# Helical minibinder variants against a Sulfolobaceae insertion element protein

The target is an insertion element protein from the archaeal family Sulfolobaceae, and the chain shown may be one domain of it. The site consists of β-strands and nearby loops.

Target sequence: MGRKPVIRQDLACPSCGSHHVVKCGKPLGRQRYLCRDCGKYFLADASYHHYSRELREEALRMYANGMSMRAISRVLNVPLGTVFTWVKRYGKQKYEKLVDLWSRAKEFVKGKVVTKVVDEMWTYLYRNTRAFYKWVFTCYVYTKIGAYLIYSVGDRDENTFREIKVHLPDHGRWVSDDYNVYFRLKNHTVVSPVNPNEALHSSLRDRLVRFKRATKAVNRSINMMKYSIALVLWERRLIPEFVA

Starting minibinder: DYLDLFLYWDVFEKKIKDEKQLKEFQRKASEFISKEGRKPGAEERFMKLVQRLLGLTKEEAERILDKEMDQ

Backbone model:
């Protein structure tokens, strides 16, 4: 009762949307508020219930379509650190769901005719101002009922390629436009000079290049790259929807 | 679609038991896809190639394709 009311246009009760809130302690150093209209307590930190689910989802779609975190921050008036946290947290969730879908798809396509189109591109990760080459291996799995993309990020070696193969059906034809790491594949067709699904791969490559450029300052781990690509694949519907 | 050609290739390749015929089929299919695969009408022309190489009628080839793609 004796506390001075705080009316903040940038702060709303996450339960009812009221701006009629008062400061109510600092548990663990975080400012807590009491909504005078509905009686709910809440914490007003940078990302906690301060931003709507709809705004967050919009930011993630912008990111998946190639917009930089910094530009998203400016357009939506959301702190850069919050945008980064959203990409990391929800990108991880999307990545984990995608891996589960890959396992289900692998089982579902047993006995079906499949074509596995492999390709690769390179990217950078930045750590302590140094750039490290990393590779993105992709496999576009094509079937009569649908198509989807599997990928891995790492060094250009058998370990990174083996990571892709774990998620793929054991059967079907391998197709690529280069013999490099692929020449030890059984039932492998090299079709030169043609990328078998050039329009799809070109679009994916363009987005990955834009992500690299747009996220250079914050792209510091293989995991963040994996999460970013997962967001792109969900946005582009390059997931195995037939088992979703 | 261009990627459908690879599905068809796999379907008909499985029907070939003679190793010499298999190698000839593989060579011809690869050559076709590289040169003709992205051109309009490629699917129909590929099926004609399959019919010629395997000694199949149009109806036989279509029946094989329908059976294997419905699984």
């Amino acid at each position: 009762m004796g506390r001075k009311p705080v009316i903040r246009q940038d702060l709303a009760c996450p339960s009812c949307g009221s701006h009629h809130v008062v400061k109510c302690g600092k548990p663990l150093g975080r400012q807590r508020y009491l909504c005078r209209d509905c009686g709910k307590y809440f914490l007003a930190d940078a990302s906690y219930h301060h931003y709507s689910r709809e705004l967050r989802e919009e930011a993630l779609r912008m990111y998946a379509n190639g917009m930089s975190m910094r530009a998203i921050s400016r357009v939506l008036n959301v702190p850069l650190g919050t945008v980064f946290t959203w990409v990391k947290r929800y990108g991880k969730q999307k990545y984990e769901k995608l891996v589960d879908l890959w396992s289900r798809a692998k089982e579902f396509v047993k006995g079906k005719v499949v074509t596995k189109v492999v390709d690769e591109m390179w990217t950078y990760l930045y750590r302590n101002t140094r750039a490290f080459y990393k590779w993105v291996f992709t496999c576009y799995v094509y079937t009569k009922i649908g198509a989807y993309l599997i990928y891995s990020v790492g060094d250009r070696d058998e370990n990174t390629f083996r990571e892709i193969k774990v998620h793929l059906p054991d059967h079907g034809r391998w197709v690529s436009d280069d013999y490099n790491v692929y020449f030890r594949l059984k039932n492998h067709t090299v079709v030169s000079p043609v990328n078998p699904n050039e329009a799809l791969h070109s679009s994916l490559r363009d987005r990955l290049v834009r992500f690299k450029r747009a996220t250079k300052a914050v792209n510091r781990s293989i995991n963040m790259m994996k999460y970013s690509i997962a967001l792109v694949l969900w946005e582009r519907r390059l997931i195995p929807e037939f088992v979703a | 679609d261009y990627l459908d050609l690879f599905l068809y290739w796999d379907v008909f390749e499985k029907k070939i038991k003679d190793e010499k015929q298999l190698k000839e089929f593989q060579r011809k299919a690869s050559e076709f896809i590289s040169k003709e695969g992205r051109k309009p009408g490629a699917e129909e022309r590929f099926m004609k190639l399959v019919q010629r190489l395997l000694g199949l009628t149009k109806e036989e080839a279509e029946r094989i394709l329908d059976k294997e793609m419905d699984q």

The binder has 71 residues, so every residue numbered above 100 here belongs to the target. The site's strands present Val117, Tyr140, Tyr142, Arg173, Val175, Thr189 and Val191, while its loops include Val113, Lys144 and Pro193 through Pro196. The binder meets this surface with helix 1, a loop and its two ends. All binding effects described here are predictions, drawn from structures that are themselves computed.

Each variant is compared with the parent sequence, meaning the best design up to that point.

## Leu3Lys/Arg38Pro

The Leu3Lys/Arg38Pro variant is predicted to be strongly deleterious. In the parent sequence, Leu3 of helix 1 rests against Tyr140, Tyr142 and Pro196, and loop residue Arg38 hydrogen-bonds to the Asn195 backbone. The variant cannot be placed reliably on the target. A charge in a nonpolar patch and the loss of a hydrogen-bond donor are both plausible causes.

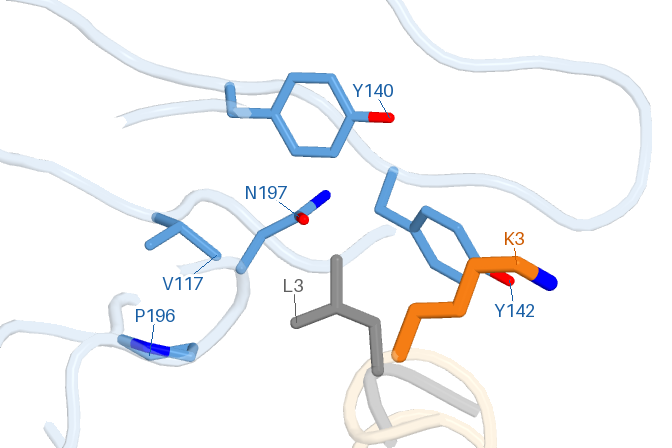
Leu3Lys is overlaid on the parent pose near target Tyr140, Tyr142 and Pro196, with the old side chain gray, the new one orange and target residues blue. The close-ups each come from a single predicted structure, whose polar contacts are dashed; some don't hold up in repeat predictions, and the text doesn't count them.

## Met69Leu

Met69Leu, in helix 4, is superior by the score. Methionine lies against Lys144 and hydrogen-bonds to it through the binder's backbone, whereas leucine contacts Val113. The branched hydrocarbon may suit that valine well enough to outweigh the lost bond. This variant becomes the parent sequence.

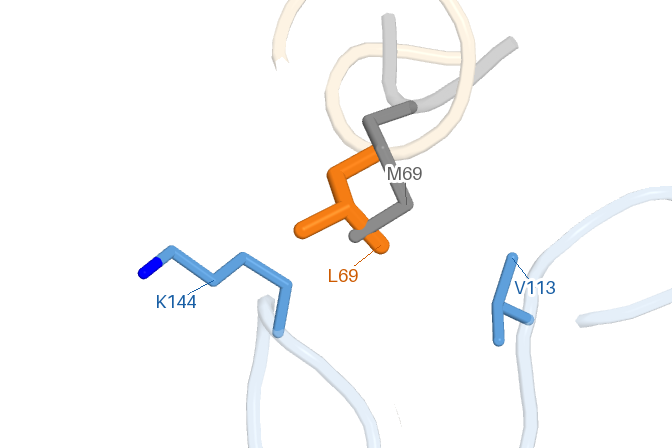
Met69Leu is shown with target Val113 and Lys144.

## Leu3Trp

With Leu3Trp, the design is less likely to bind, by the model. Leucine touches Tyr140 and Tyr142; tryptophan leaves Tyr140 and spreads across Val117, Tyr142, Val175, Val191, Val194 and Pro196. Although Phe6 and Arg38 also gain contacts, Tyr142 loses its hydrogen bonds with Asp1 and Asp4 and its packing with Leu7. The large ring appears to gain surface at its neighbors' expense, and leucine stays.

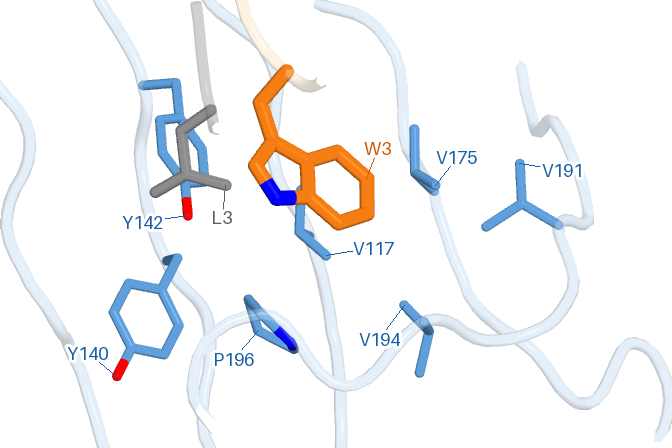
Leu3Trp appears among target Val117, Tyr140, Tyr142, Val175 and Pro196.

## Arg38Asp

Arg38Asp is far inferior by the score. Arginine hydrogen-bonds to the Asn195 backbone, but with aspartate no dependable complex emerges. Shorter and negatively charged, aspartate cannot donate a hydrogen bond to a backbone carbonyl and probably suits this target loop poorly.

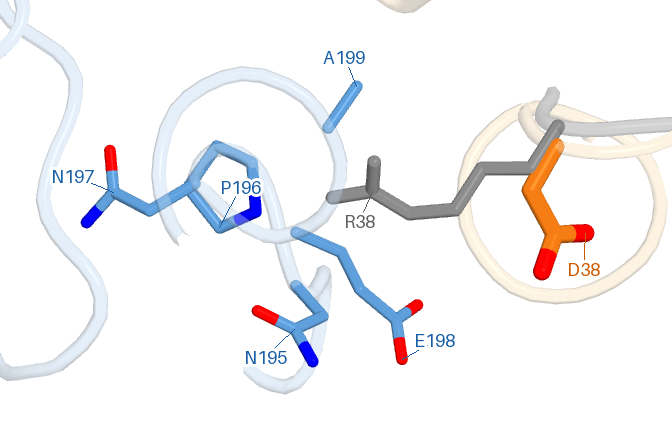
Arg38Asp is superimposed on the parent pose beside target Asn195, Pro196 and Glu198.

## Trp9Met/Asp10Met

Together, Trp9Met/Asp10Met make the design much less likely to bind, by the model. Both helix 1 residues originally meet Arg173: Trp9 lies against it and Thr189, while Asp10 adds packing and a salt bridge. The variant's placement is uncertain, perhaps because two methionines offer the arginine neither an aromatic face nor a countercharge.

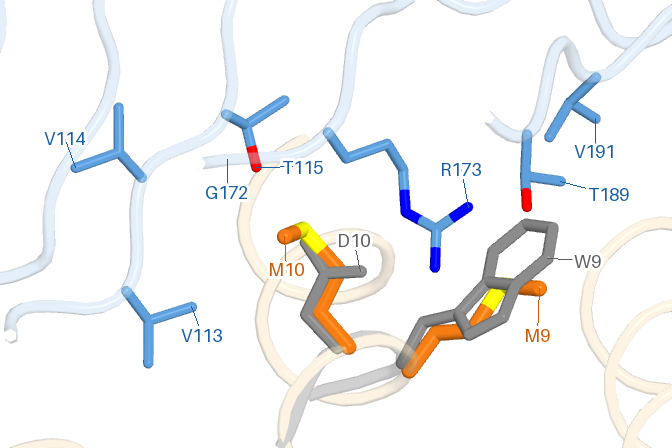
Trp9Met and Asp10Met are laid onto the parent pose near target Val113, Arg173 and Thr189.

## Phe6Gln/Ser30Phe

The prediction for Phe6Gln/Ser30Phe is strongly deleterious. Phe6 in helix 1 covers Thr115, Val175 and Val191, whereas Ser30 in helix 2 has no consistent target partner. The model finds no convincing arrangement for the variant. Putting a polar amide over the valines is the likelier cause, though Ser30Phe may contribute.

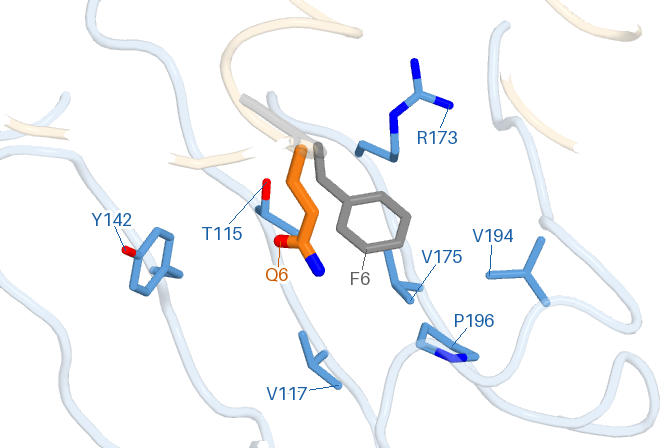
Phe6Gln is overlaid on the parent pose with target Thr115, Arg173 and Val175.

## Trp9Met

On its own, Trp9Met is inferior by the score. Methionine keeps tryptophan's contact with Arg173 but loses Thr189. New packing of Phe6 against Arg173 and Asp10 against Val113 does not compensate, suggesting that the broad indole is useful for spanning two strands.

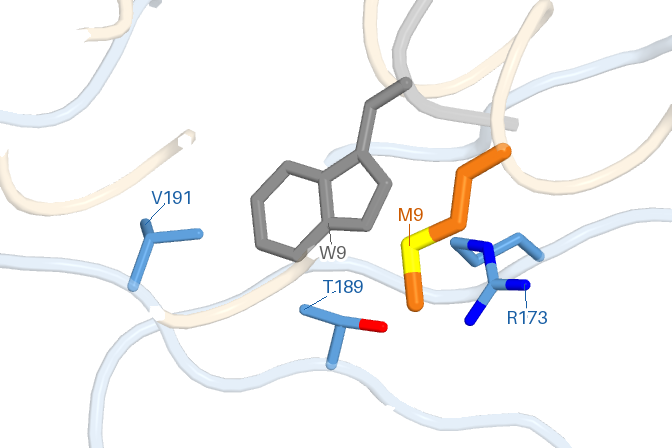
Trp9Met is shown beside target Arg173, Thr189 and Val191.

## Asp4Phe

Asp4Phe is predicted to be highly deleterious. From helix 1, Asp4 both touches Tyr142 and hydrogen-bonds to it; with phenylalanine, the binding geometry is unresolved. A phenyl ring cannot replace the carboxylate as a partner for the tyrosine hydroxyl, and its bulk may also crowd the site.

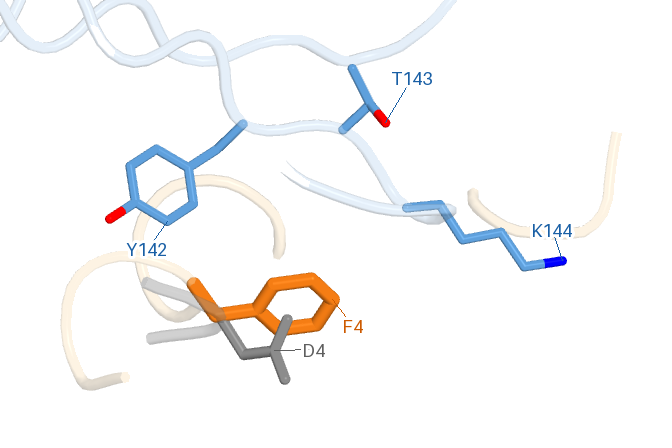
Asp4Phe appears with target Tyr142, Thr143 and Lys144.

## Ser30Lys

Ser30Lys makes the design more likely to bind, by the model. Where serine has no persistent contact, lysine reaches Thr189, and Leu3 also picks up Val117. The benefit may come from lysine's length, which lets helix 2 lean on the target without forming a salt bridge. Lys30 joins Leu69 in the parent sequence.

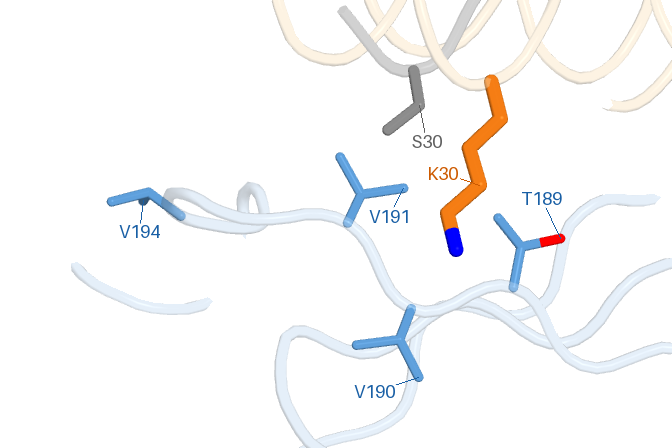
Ser30Lys is shown near target Thr189, Val190 and Val191.

## Leu3Glu/Ser34Ala

By the score, Leu3Glu/Ser34Ala is far inferior. Leu3 sits among Val117, Tyr140, Tyr142 and Pro196, while Ser34 of helix 2 only grazes Val191. The variant has no well-defined position on the target. The cost of stripping water from a carboxylate at position 3 is a reasonable explanation, although this pair does not separate the two mutations.

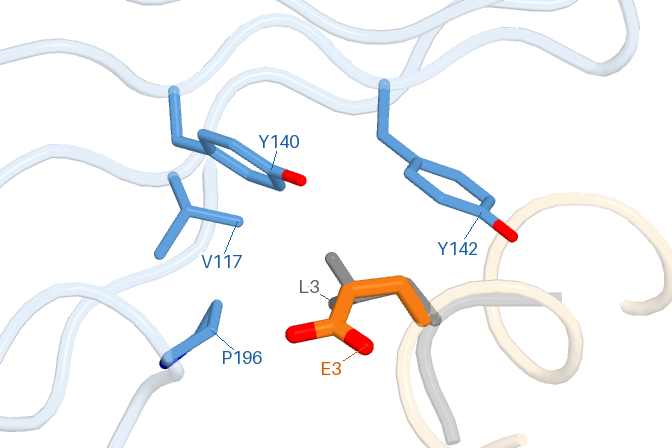
Leu3Glu is superimposed on the parent pose among target Val117, Tyr140, Tyr142 and Pro196.

## Glu68Asp

Glu68Asp is predicted to be deleterious. Either side chain makes only glancing contact with Val113, so the interface does not explain the result. Aspartate's lower helix propensity could unsettle helix 4.

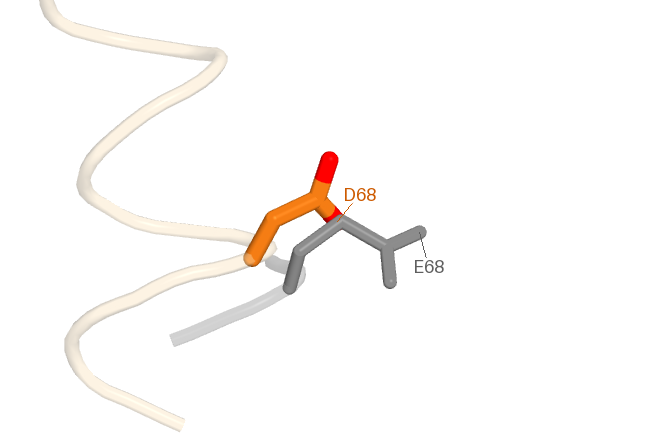
Glu68Asp is shown with no target residue near enough to draw.

## Asp1Ser/Leu69Phe

The Asp1Ser/Leu69Phe pair is predicted to be beneficial. At the N-terminus, Ser1 hydrogen-bonds to Tyr142, which Asp1 only brushes in the parent sequence. Phe69 lies against Val113 and Lys144, as Leu69 does by this stage. Elsewhere, Asp4 gains a salt bridge to Lys144 and Glu68 settles against Val113. Both ends of the binder may fit more closely, and both mutations are carried forward.

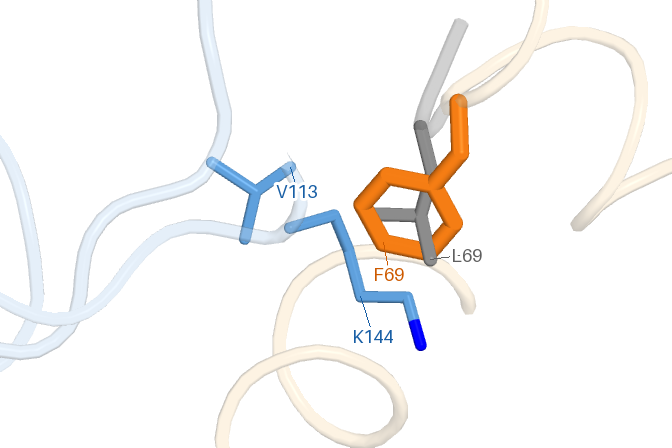
Leu69Phe appears beside target Val113 and Lys144.

## Trp9Met/Phe69Leu

A binder with Trp9Met/Phe69Leu is less likely to bind, by the model. Met9 again keeps Arg173 but misses Thr189, and Leu69 keeps Val113 but misses Lys144. That lysine also loses its contacts with Asp4 and Leu7, and Leu3 leaves Val117. Phe69 may help organize the area around Lys144, but Trp9Met is unfavorable alone and could account for the decline.

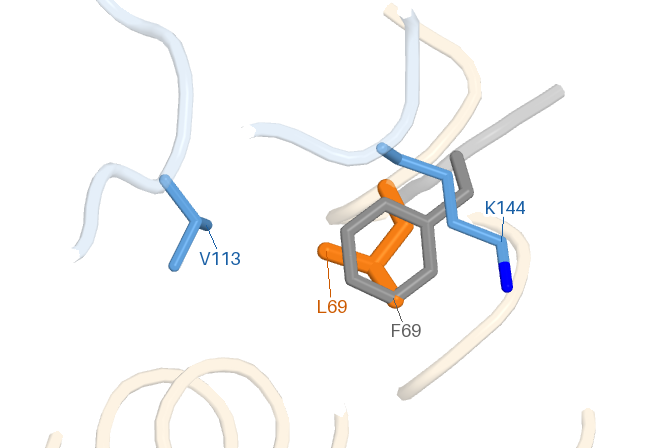
Phe69Leu is drawn with target Val113 and Lys144.

## Leu3Glu

As a single mutation, Leu3Glu is predicted to be strongly deleterious. Leucine's packing with Val117, Tyr140 and Tyr142 gives way to a complex too uncertain to interpret. Glutamate thus has this effect without Ser34Ala, supporting the inference that the patch tolerates charge poorly.

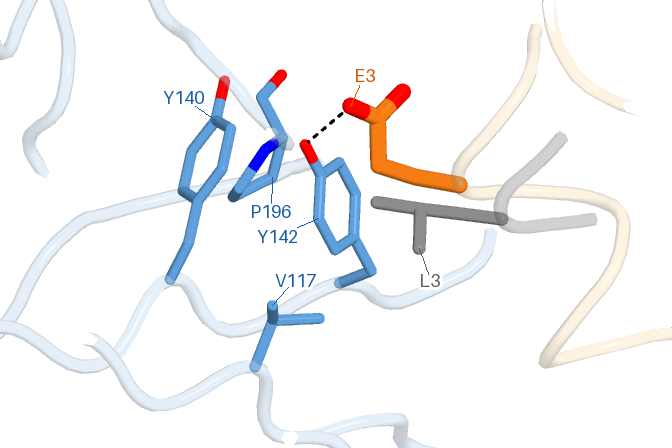
Leu3Glu is shown among target Val117, Tyr140, Tyr142 and Pro196.

## Phe6Leu

Phe6Leu proves far inferior by the score. Phenylalanine touches Thr115, Arg173, Val175 and Val191, but leucine reaches neither valine. The Ser1 hydrogen bond to Tyr142 and the Leu3 contact with Val117 also disappear. Hydrophobic character alone seems insufficient here; the ring's reach and flat shape probably help seat helix 1.

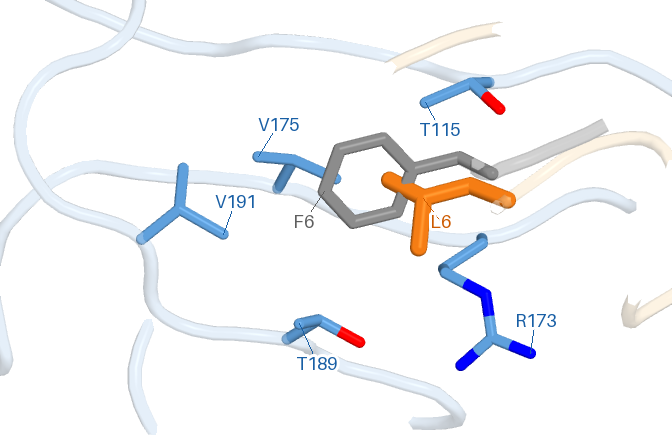
Phe6Leu appears with target Thr115, Arg173, Val175 and Val191.

## Glu13Ala/Arg38Met

By the model, Glu13Ala/Arg38Met is much less likely to bind. In the parent sequence, Glu13 of helix 1 forms a salt bridge with Arg173, and Arg38 now rests on Pro193. Neither replacement holds a lasting target contact, and Leu3 loses Val117. Each mutation removes an interaction, so their shares of the effect remain unknown.

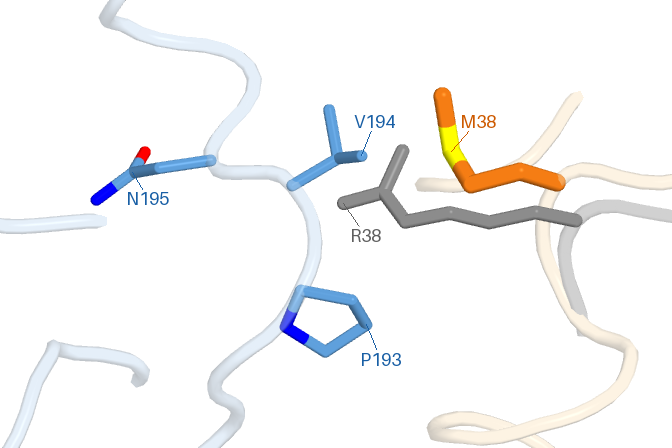
Arg38Met is shown near target Pro193, Val194 and Asn195.

## Leu7Tyr

Leu7Tyr, in helix 1, is inferior by the score. Leucine nestles among Val113, Val114, Tyr142, Thr143 and Lys144, of which tyrosine retains only Val113 and Lys144. Tyr142 also loses its hydrogen bond with Ser1 and its packing with Asp4. The longer, rigid side chain apparently fits this space less well.

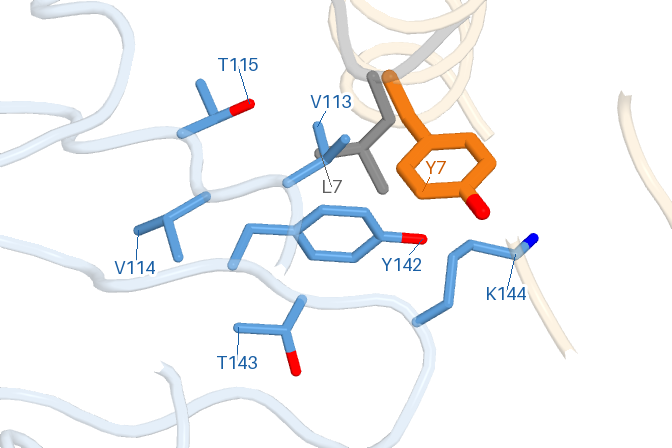
Leu7Tyr is drawn among target Val113, Val114, Tyr142, Thr143 and Lys144.

## Leu3Arg/Val11Leu

Leu3Arg/Val11Leu is predicted to be highly deleterious. Leu3 contacts Val117, Tyr140 and Tyr142, while Val11, further along helix 1, scarcely reaches Val113. No reliable binding mode is found for the variant. The result matches those of the other charged residues at position 3, although an effect of Val11Leu cannot be excluded.

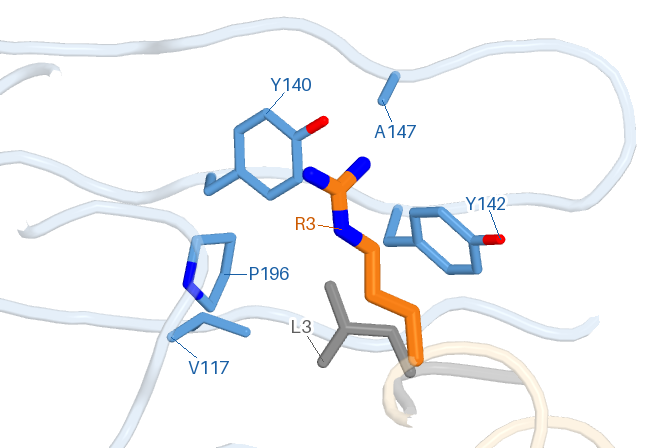
Leu3Arg is laid onto the parent pose near target Val117, Tyr140 and Tyr142.

## The resulting design and the target's preferences

The best design overall is the Asp1Ser/Leu69Phe variant, which differs from the start by Asp1Ser/Ser30Lys/Met69Phe. It is far superior to the start by the score, and its interface is modeled with confidence.

Final sequence: SYLDLFLYWDVFEKKIKDEKQLKEFQRKAKEFISKEGRKPGAEERFMKLVQRLLGLTKEEAERILDKEFDQ

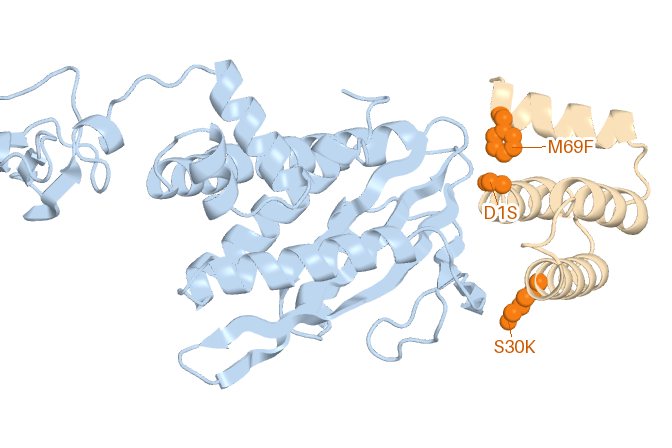
The whole final complex is shown with the target pale blue, the binder pale orange and the side chains that differ from the start as orange spheres.

The predictions favor an interface carried by helix 1, with nonpolar side chains matched in size to their sites. Leucine suits position 3, against Val117, Tyr140 and Tyr142, and position 7, between Val113 and Tyr142. Aromatic rings are preferred at Phe6, which reaches Val175 and Val191, and at Trp9, which spans Arg173 and Thr189.

Around this core, the favored design offers Tyr142 small hydrogen-bonding partners in Ser1 and Asp4. It also meets positive charges with carboxylates, pairing Asp4 with Lys144 and both Asp10 and Glu13 with Arg173, though positions 10 and 13 are changed only in double mutations. At the edges, the predictions favor a long lysine at position 30, arginine at 38, glutamate over aspartate at 68, and leucine or phenylalanine against Val113 at 69.

They disfavor charge at position 3, larger rings at 3 or 7, phenylalanine at 4, smaller nonaromatic residues at 6 or 9, and aspartate at 38. A side chain that gains contacts of its own can still lower predicted binding when its neighbors lose theirs.